# Shaping a minibinder for a CoA-binding domain

The target is a CoA-binding domain-containing protein from Ustilaginomycotina, possibly a single domain of it.

Target: MANAHINTALDSFFNASKYAVVGASKDPSKFGNKVLKWYQTNHLDATPIHPKEAEIENIRTQRDVAHFLDTAGTTADKIAISVVTPPKISLAVVQKGLQEQGIATFWLQPGAEDADLISWVKSQPNAIQERIIYGGPCILVSGRQLAADKGKL

Starting binder, 70 residues: DEFERLFAEFAPFLDPEQARRYRERFERYRARGASDSEFEAFLNPLFRAAMEAEFEEESEDEYEDAYLSD

A model of the two together, with the target as the first chain:
């Protein structure tokens, strides 16, 4: 990995005690379903976040990050979130989560980011850039090895 | 295996020529025992294409109402 900010973000991500998936889906063909199942397969506590579904993969959903925070049973600085939404939504969620809600780390899946989002991240202080994983890393491919490397698994 | 499953699930978002090229490269990476990061870089365009197609099927208004409320 060439980006030192992203390596620091990976440390933060796997130091979290609770996870969520923004853009989770009940449809097994959808990327948001595969990411949620990745957490389940690796025995990590992840809550699906979805605007309308009551339950995904036998887990009660929360409608947004704010509602997840109300019920998580831990502080925002111990929460890390996978993002699997259109880039415009991703940017808004990440901005609020990092600047207002105190979320420890966001992991943007490939396709959930665009040039505008990346430009915004690069314009931020190092303290913000160290809390976001972007630019290509995919939890489905590298997540298990990265988690093991960081002592999480 | 997990990489084969991921490739097979996302390759249909490519036109036939692209799919063949990615299959050939995938097989070479698999044969030489490529690392996770090498597979990640190889698979990234596939994931982006699948995600973009997925998002074209869904309404952004639905996400805006839930995630971007005042």
């Amino acid at each position: 990995m060439a980006n030192a900010h992203i390596n620091t973000a990976l440390d933060s991500f796997f130091n979290a005690s609770k996870y969520a998936v923004v853009g989770a889906s009940k449809d097994p063909s959808k990327f948001g379903n595969k990411v949620l199942k990745w957490y389940q397969t690796n025995h990590l506590d992840a809550t699906p976040i979805h605007p309308k579904e009551a339950e995904i993969e036998n887990i009660r959903t929360q409608r947004d990050v704010a509602h997840f925070l109300d019920t998580a049973g831990t502080t925002a600085d111990k929460i890390a979130i996978s993002v699997v939404t259109p880039p415009k939504i991703s940017l808004a969620v990440v901005q609020k989560g990092l600047q207002e809600q105190g979320i420890a780390t966001f992991w943007l899946q490939p396709g959930a980011e665009d040039a505008d989002l990346i430009s915004w991240v690069k314009s931020q202080p190092n303290a913000i850039q160290e809390r976001i994983i972007y630019g290509g890393p995919c939890i489905l491919v590298s997540g298990r090895q990265l988690a093991a490397d960081k002592g999480k698994l | 295996d997990e990489f084969e499953r991921l490739f097979a699930e996302f390759a249909p978002f490519l036109d036939p020529e692209q799919a063949r090229r990615y299959r050939e490269r995938f097989e070479r990476y698999r044969a030489r025992g490529a690392s996770d990061s090498e597979f990640e870089a190889f698979l990234n365009p596939l994931f982006r294409a699948a995600m973009e197609a997925e998002f074209e099927e869904e309404s952004e208004d639905e996400y805006e109402d839930a995630y971007l409320s005042d």

The target site combines nonpolar side chains (F31, V84, P86, I89, V141), accessible loop backbone around G111, and charged residues (K30, K34, K88, E113). Binder helix 3 supplies most of the starting interface, with helix 1 beside target F31 and K34 and helix 4 against target P51 and I89.

The structures are modeled, so every effect on binding is a prediction rather than a measurement. All changes are made in the binder, and each step starts from the running best and is compared with it.

## Step 1: Positions 44, 51 and 58

Helix 3 takes N to Q at position 44, M to L at 51 and E to D at 58. The design comes out ahead in the prediction and becomes the running best.

Binder L51 keeps methionine's packing against target F31, V84 and G111 and adds A112. Binder D58 takes over E57's salt bridge to target K30, while position 44 gives up its hydrogen bond to the target G136 backbone. A better nonpolar fit may offset that loss, but no change is tested alone.

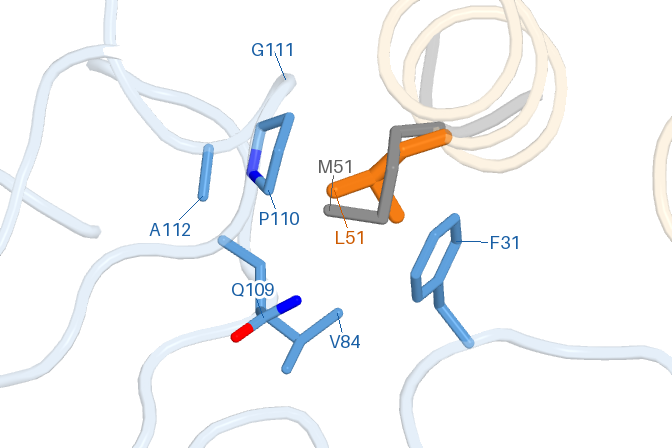
M to L at position 51, with the old side chain gray, the new one orange, and target residues including F31, V84 and A112 blue. The close-ups each come from a single predicted structure, whose polar contacts are dashed; the description keeps to bonds found in a majority of the models.

## Step 2: Positions 12, 52, 63 and 66

The changes are P to G at position 12, E to R at 52, Y to L at 63 and A to L at 66. Predicted affinity is much higher, and all four carry forward.

On helix 3, glutamate 52 only grazes target G111, whereas arginine hydrogen-bonds to the backbone of G111 and E113. Its positive, hydrogen-donating tip plausibly suits this acidic loop. On helix 4, L63 meets target P86, and L66 extends its packing from target P51 to K52. Position 12 has no lasting contact.

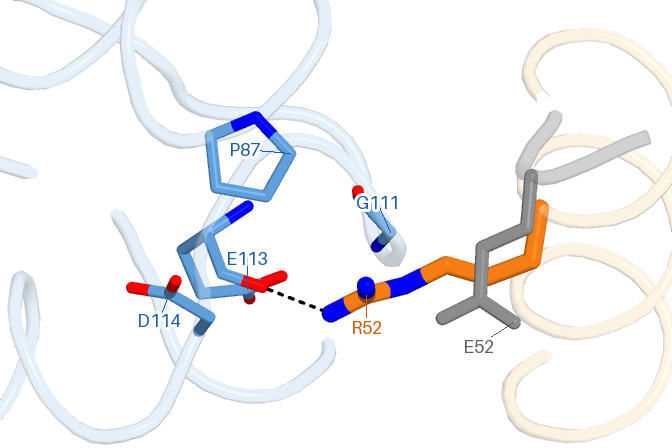
E to R at position 52, beside target G111 and E113.

## Step 3: Positions 10, 54, 60 and 63

Combining F to Y at position 10, E to S at 54, E to D at 60 and L to V at 63 is predicted to weaken binding greatly.

Binder S54 loses the hydrogen bond to the target F31 backbone, and binder D60 leaves target P86, suggesting that both are too short. Binder Y10, on helix 1, trades target V141 for K34, while binder V63 moves from target P86 to the P51 loop.

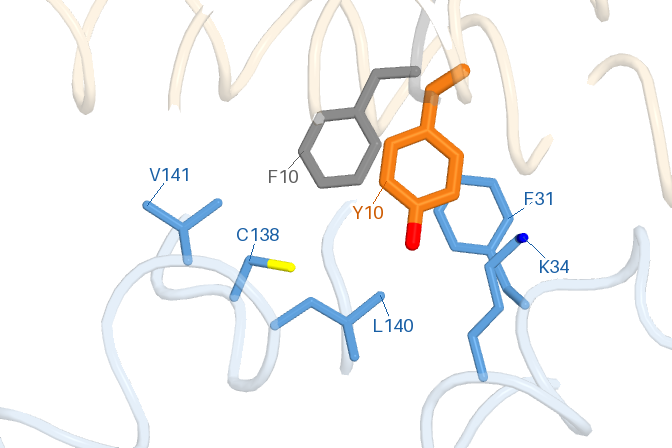
F to Y at position 10, among target F31, K34, L140 and V141.

## Step 4: Positions 52, 58, 66 and 70

With R to Y at position 52, D to Q at 58, L to S at 66 and D to N at 70, the design comes out far behind in the prediction.

Tyrosine does not reproduce arginine's backbone hydrogen bonds, neutral glutamine cannot form the salt bridge to target K30, and serine no longer reaches target K52. Any of these may matter. Position 70, in the binder's tail, stays free.

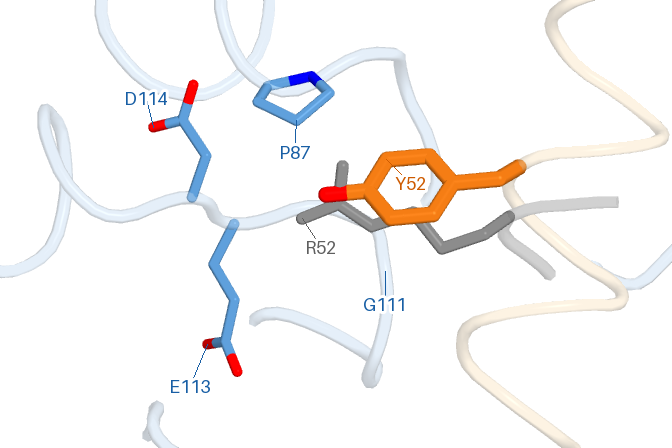
R to Y at position 52, near target P87, G111 and E113.

## Step 5: Positions 47, 48 and 50

Helix 3 receives F to W at position 47, R to N at 48 and A to E at 50. Predicted affinity is far lower.

Binder F47 sits among target F31, Q109, P110 and C138. Tryptophan loses F31 and Q109 and picks up V141, so its shape may fit less well. Binder E50 also puts a charge beside nonpolar target F31. A new hydrogen bond from binder N48 to the target G111 backbone does not compensate.

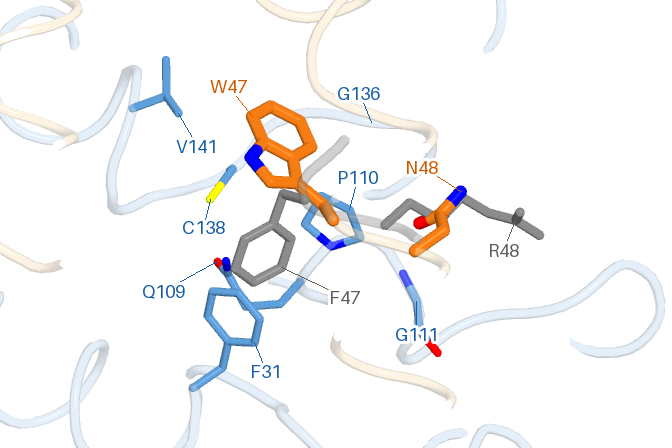
F to W at position 47 and R to N at 48, with target F31, P110, G111 and C138.

## Step 6: Positions 48, 60 and 63

Next come R to F at position 48, E to I at 60 and L to V at 63. This variant is much less likely to bind, by the model.

Position 48 still meets target P110 and adds G111, and the other two remain against target P86. Although binder F47 trades target Q109 for V141, the contacts do not clearly explain so large a drop.

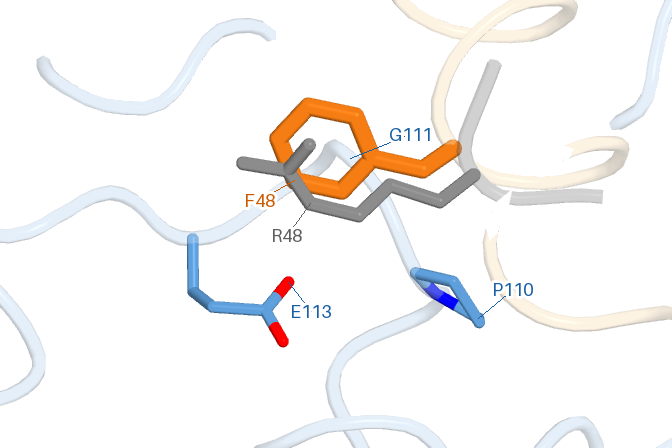
R to F at position 48, beside target P110, G111 and E113.

## Step 7: Positions 9, 47, 64 and 70

Together, E to Q at position 9, F to Y at 47, E to Q at 64 and D to L at 70 are expected to reduce affinity sharply.

The glutamines remove salt bridges to target K34 and K88. Binder Y47 loses target Q109 and P110, perhaps because its hydroxyl is hard to accommodate. Binder L70 gains contact with target P51, without rescuing the set.

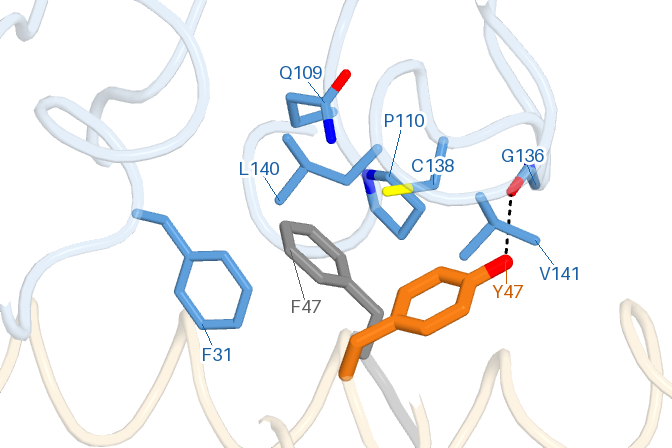
F to Y at position 47, among target F31, Q109, P110 and C138.

## Step 8: Positions 44, 47, 55 and 68

The changes are Q to N at position 44, F to T at 47, F to N at 55 and L to F at 68. In the prediction, they leave the design far behind.

Small polar groups replace two helix 3 rings: position 47 loses target Q109 and P110, and position 55 loses target V84 and T85. This probably outweighs binder N44's hydrogen bond to the target C138 backbone and binder F68's reach to target A92.

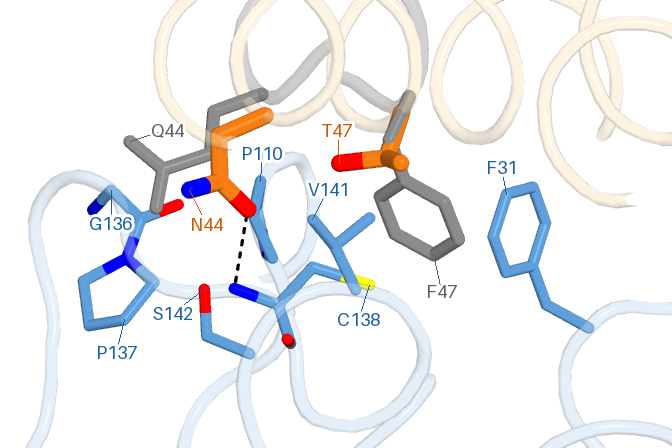
Q to N at position 44 and F to T at 47, with target F31, G136 and C138.

## Step 9: Positions 47, 52, 67 and 70

This variant carries F to V at position 47, R to K at 52, Y to L at 67 and D to E at 70. Its predicted affinity is much lower.

Binder K52 stays positive but loses the backbone hydrogen bonds, suggesting that charge alone is insufficient. Binder V47 loses target Q109, and binder L67 loses target P51 and T85. The whole binder also shifts, making causes harder to separate.

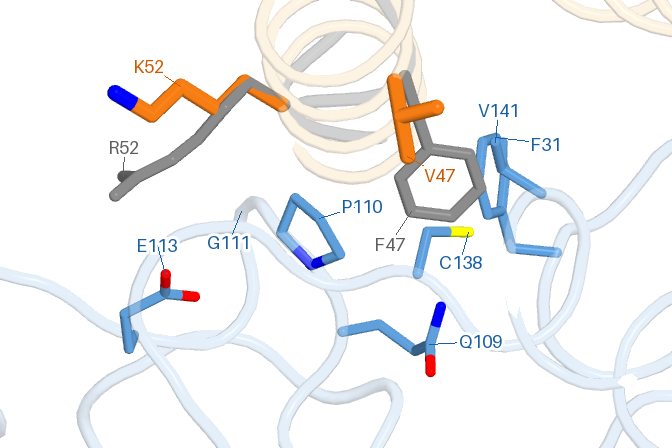
F to V at position 47 and R to K at 52, with target F31, Q109, G111 and E113.

## Step 10: Positions 6, 10, 64 and 66

Changing L to N at position 6, F to G at 10, E to V at 64 and L to F at 66 is predicted to weaken binding substantially.

Glycine removes the helix 1 ring that covers target F31, L140 and V141, a likely cost. Binder N6 hydrogen-bonds to the target V141 backbone but leaves L140. On helix 4, V64 forfeits the salt bridge to target K88, while F66 keeps leucine's partners.

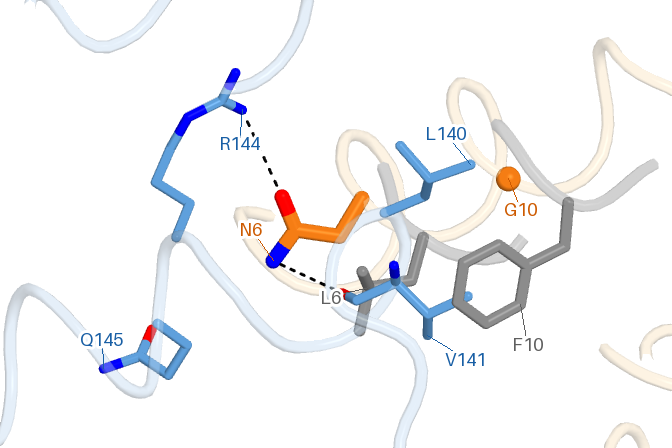
L to N at position 6 and F to G at 10 near target L140 and V141, with the old binder laid onto the new pose.

## Step 11: Positions 43, 44 and 47

Helix 3 takes L to I at position 43, Q to E at 44 and F to I at 47. By the model, the result is far less likely to bind.

Binder I43 keeps target V141, and binder E44 adds target P110. However, binder I47 misses target Q109, and binder F10 loses target L140 and V141. A branched side chain may substitute poorly for the flat ring.

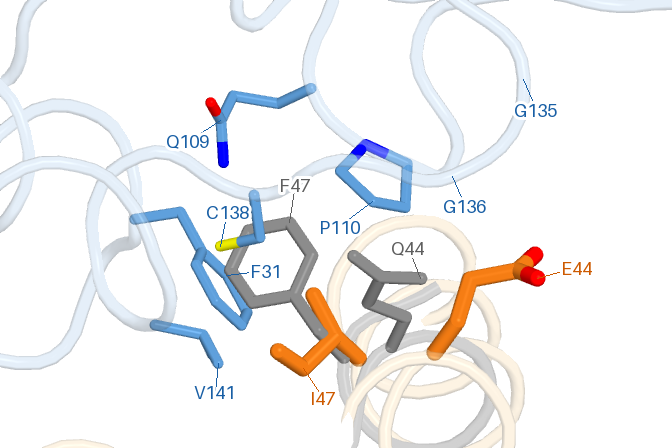
F to I at position 47 and Q to E at 44, with target F31, Q109, P110 and G136.

## Step 12: Positions 6, 47, 54 and 64

Here L to A at position 6 accompanies F to I at 47, E to F at 54 and E to D at 64. The set is expected to reduce affinity greatly.

Alanine withdraws most of the packing against target L140 and V141, isoleucine again misses target Q109, and phenylalanine loses the hydrogen bond to the target F31 backbone. Aspartate preserves the salt bridge to target K88, making it a less likely cause.

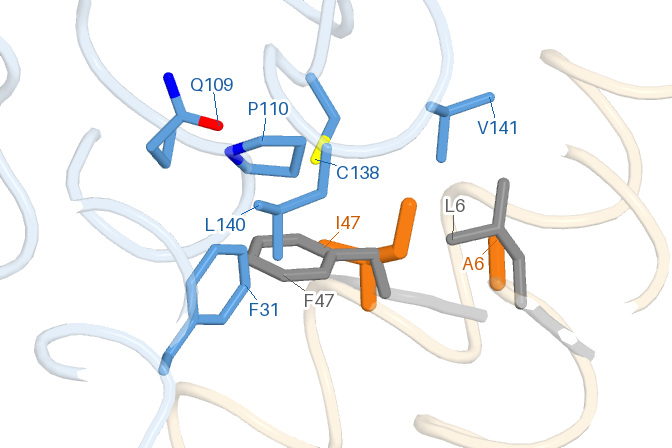
F to I at position 47 and L to A at 6, with target F31, Q109, L140 and V141.

## Step 13: Positions 44, 55, 63 and 64

After Q to S at position 44, F to R at 55, L to I at 63 and E to I at 64, predicted affinity is far lower.

Binder R55 gains a hydrogen bond to the target G111 backbone but abandons V84 and T85, a patch that seems to prefer phenylalanine. Binder S44 and I63 make only glancing contact, and the salt bridge to target K88 disappears.

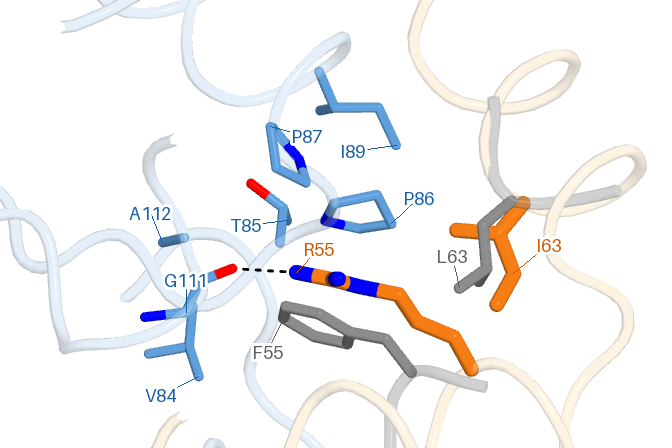
F to R at position 55 and L to I at 63, near target V84, T85, P86 and G111.

## Step 14: Positions 9, 13, 65 and 69

The changes are E to I at position 9, F to K at 13, D to R at 65 and S to Y at 69. They are predicted to strengthen binding and enter the running best.

On helix 1, K13 packs against target F31 and hydrogen-bonds to the S29 backbone, where phenylalanine has no stable contact. Lysine's long stem and polar tip may suit this mixed surface. Binder I9 stays against target K34 without the salt bridge. Positions 65 and 69 remain unengaged, but binder Y67 gains a hydrogen bond to the target G23 backbone, and binder D70 pairs with target K52. No single change can take the credit.

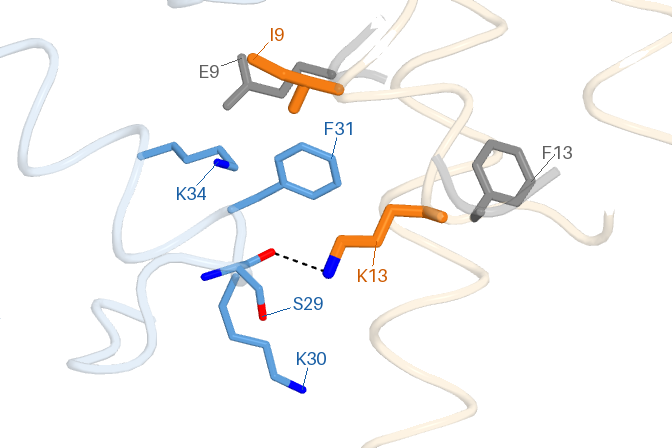
E to I at position 9 and F to K at 13, with target S29, F31 and K34.

## Step 15: Positions 13, 48, 54 and 55

With K to M at position 13, R to N at 48, E to V at 54 and F to W at 55, the variant comes out far behind in the prediction.

It cannot be placed reliably on the target, so its contacts are unknown. Methionine and valine side chains cannot supply the former hydrogen bonds to the backbone of target S29 and F31, which may contribute.

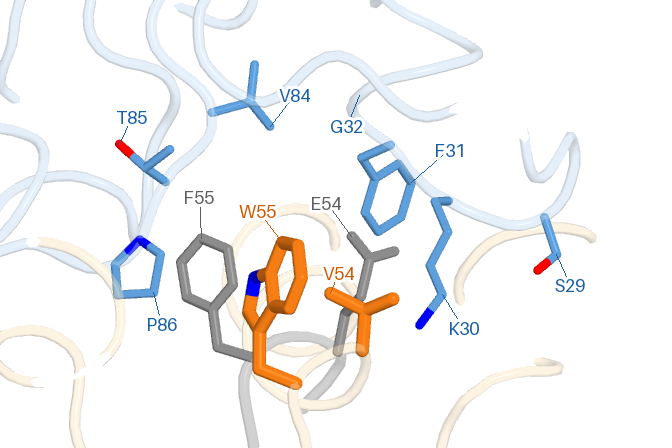
F to W at position 55 and E to V at 54 near target F31, V84 and P86, with the variant laid onto the earlier pose.

## Step 16: Positions 51, 52, 55 and 63

This step makes L to D at position 51, R to Y at 52, F to L at 55 and L to V at 63. Predicted affinity is much lower.

The binding arrangement is again uncertain. In the earlier geometry, aspartate would bring charge against nonpolar target F31 and V84, and tyrosine would probably lose arginine's hydrogen bond to target G111.

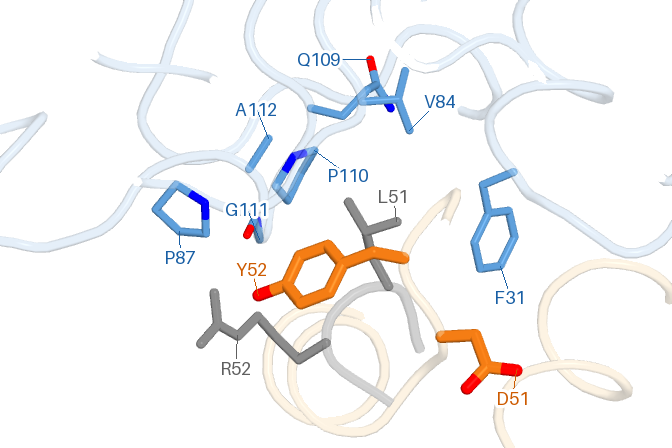
R to Y at position 52 and L to D at 51 near target F31, V84 and G111, with the variant laid onto the earlier pose.

## What the target wants from a binder

The overall best combines steps 1, 2 and 14. Its modeled interface is confident, and it comes out far ahead of the start in the prediction.

Final binder: DEFERLFAIFAGKLDPEQARRYRERFERYRARGASDSEFEAFLQPLFRAALRAEFEEDSEDELERLYLYD

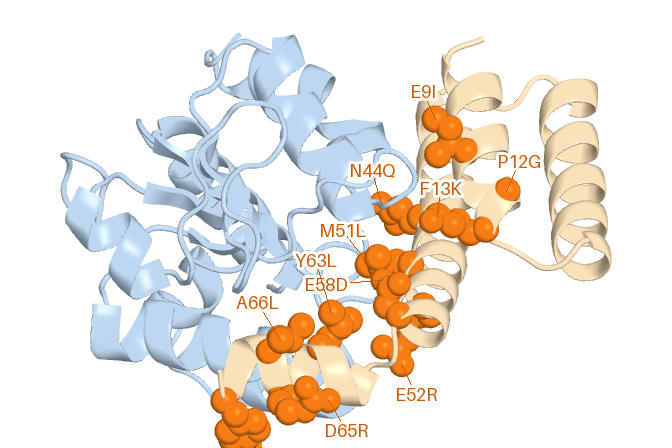
The final complex, with the target pale blue, the binder pale orange, and side chains that differ from the start as orange spheres.

Because changes always come in groups, preferences at single positions remain inferences. The predictions favor a nonpolar center: binder F47 among target F31, Q109, P110 and C138, with binder L51 and F55 around target V84. On the flanks, binder L6, F10 and L43 cover target V141, while binder L63, L66 and Y67 cover target P86, P51 and I89.

They also favor long polar side chains that reach the target's backbone, with binder K13, R52 and E54 bonding to target S29, G111 and F31, respectively. Acids at binder positions 58, 64 and 70 complement target K30, K88 and K52.

The predictions argue against replacing the binder's phenylalanines at 10, 47 and 55, even with other aromatics, and against placing charge at 50 or 51 or giving up the hydrogen bonds at 52 and 54.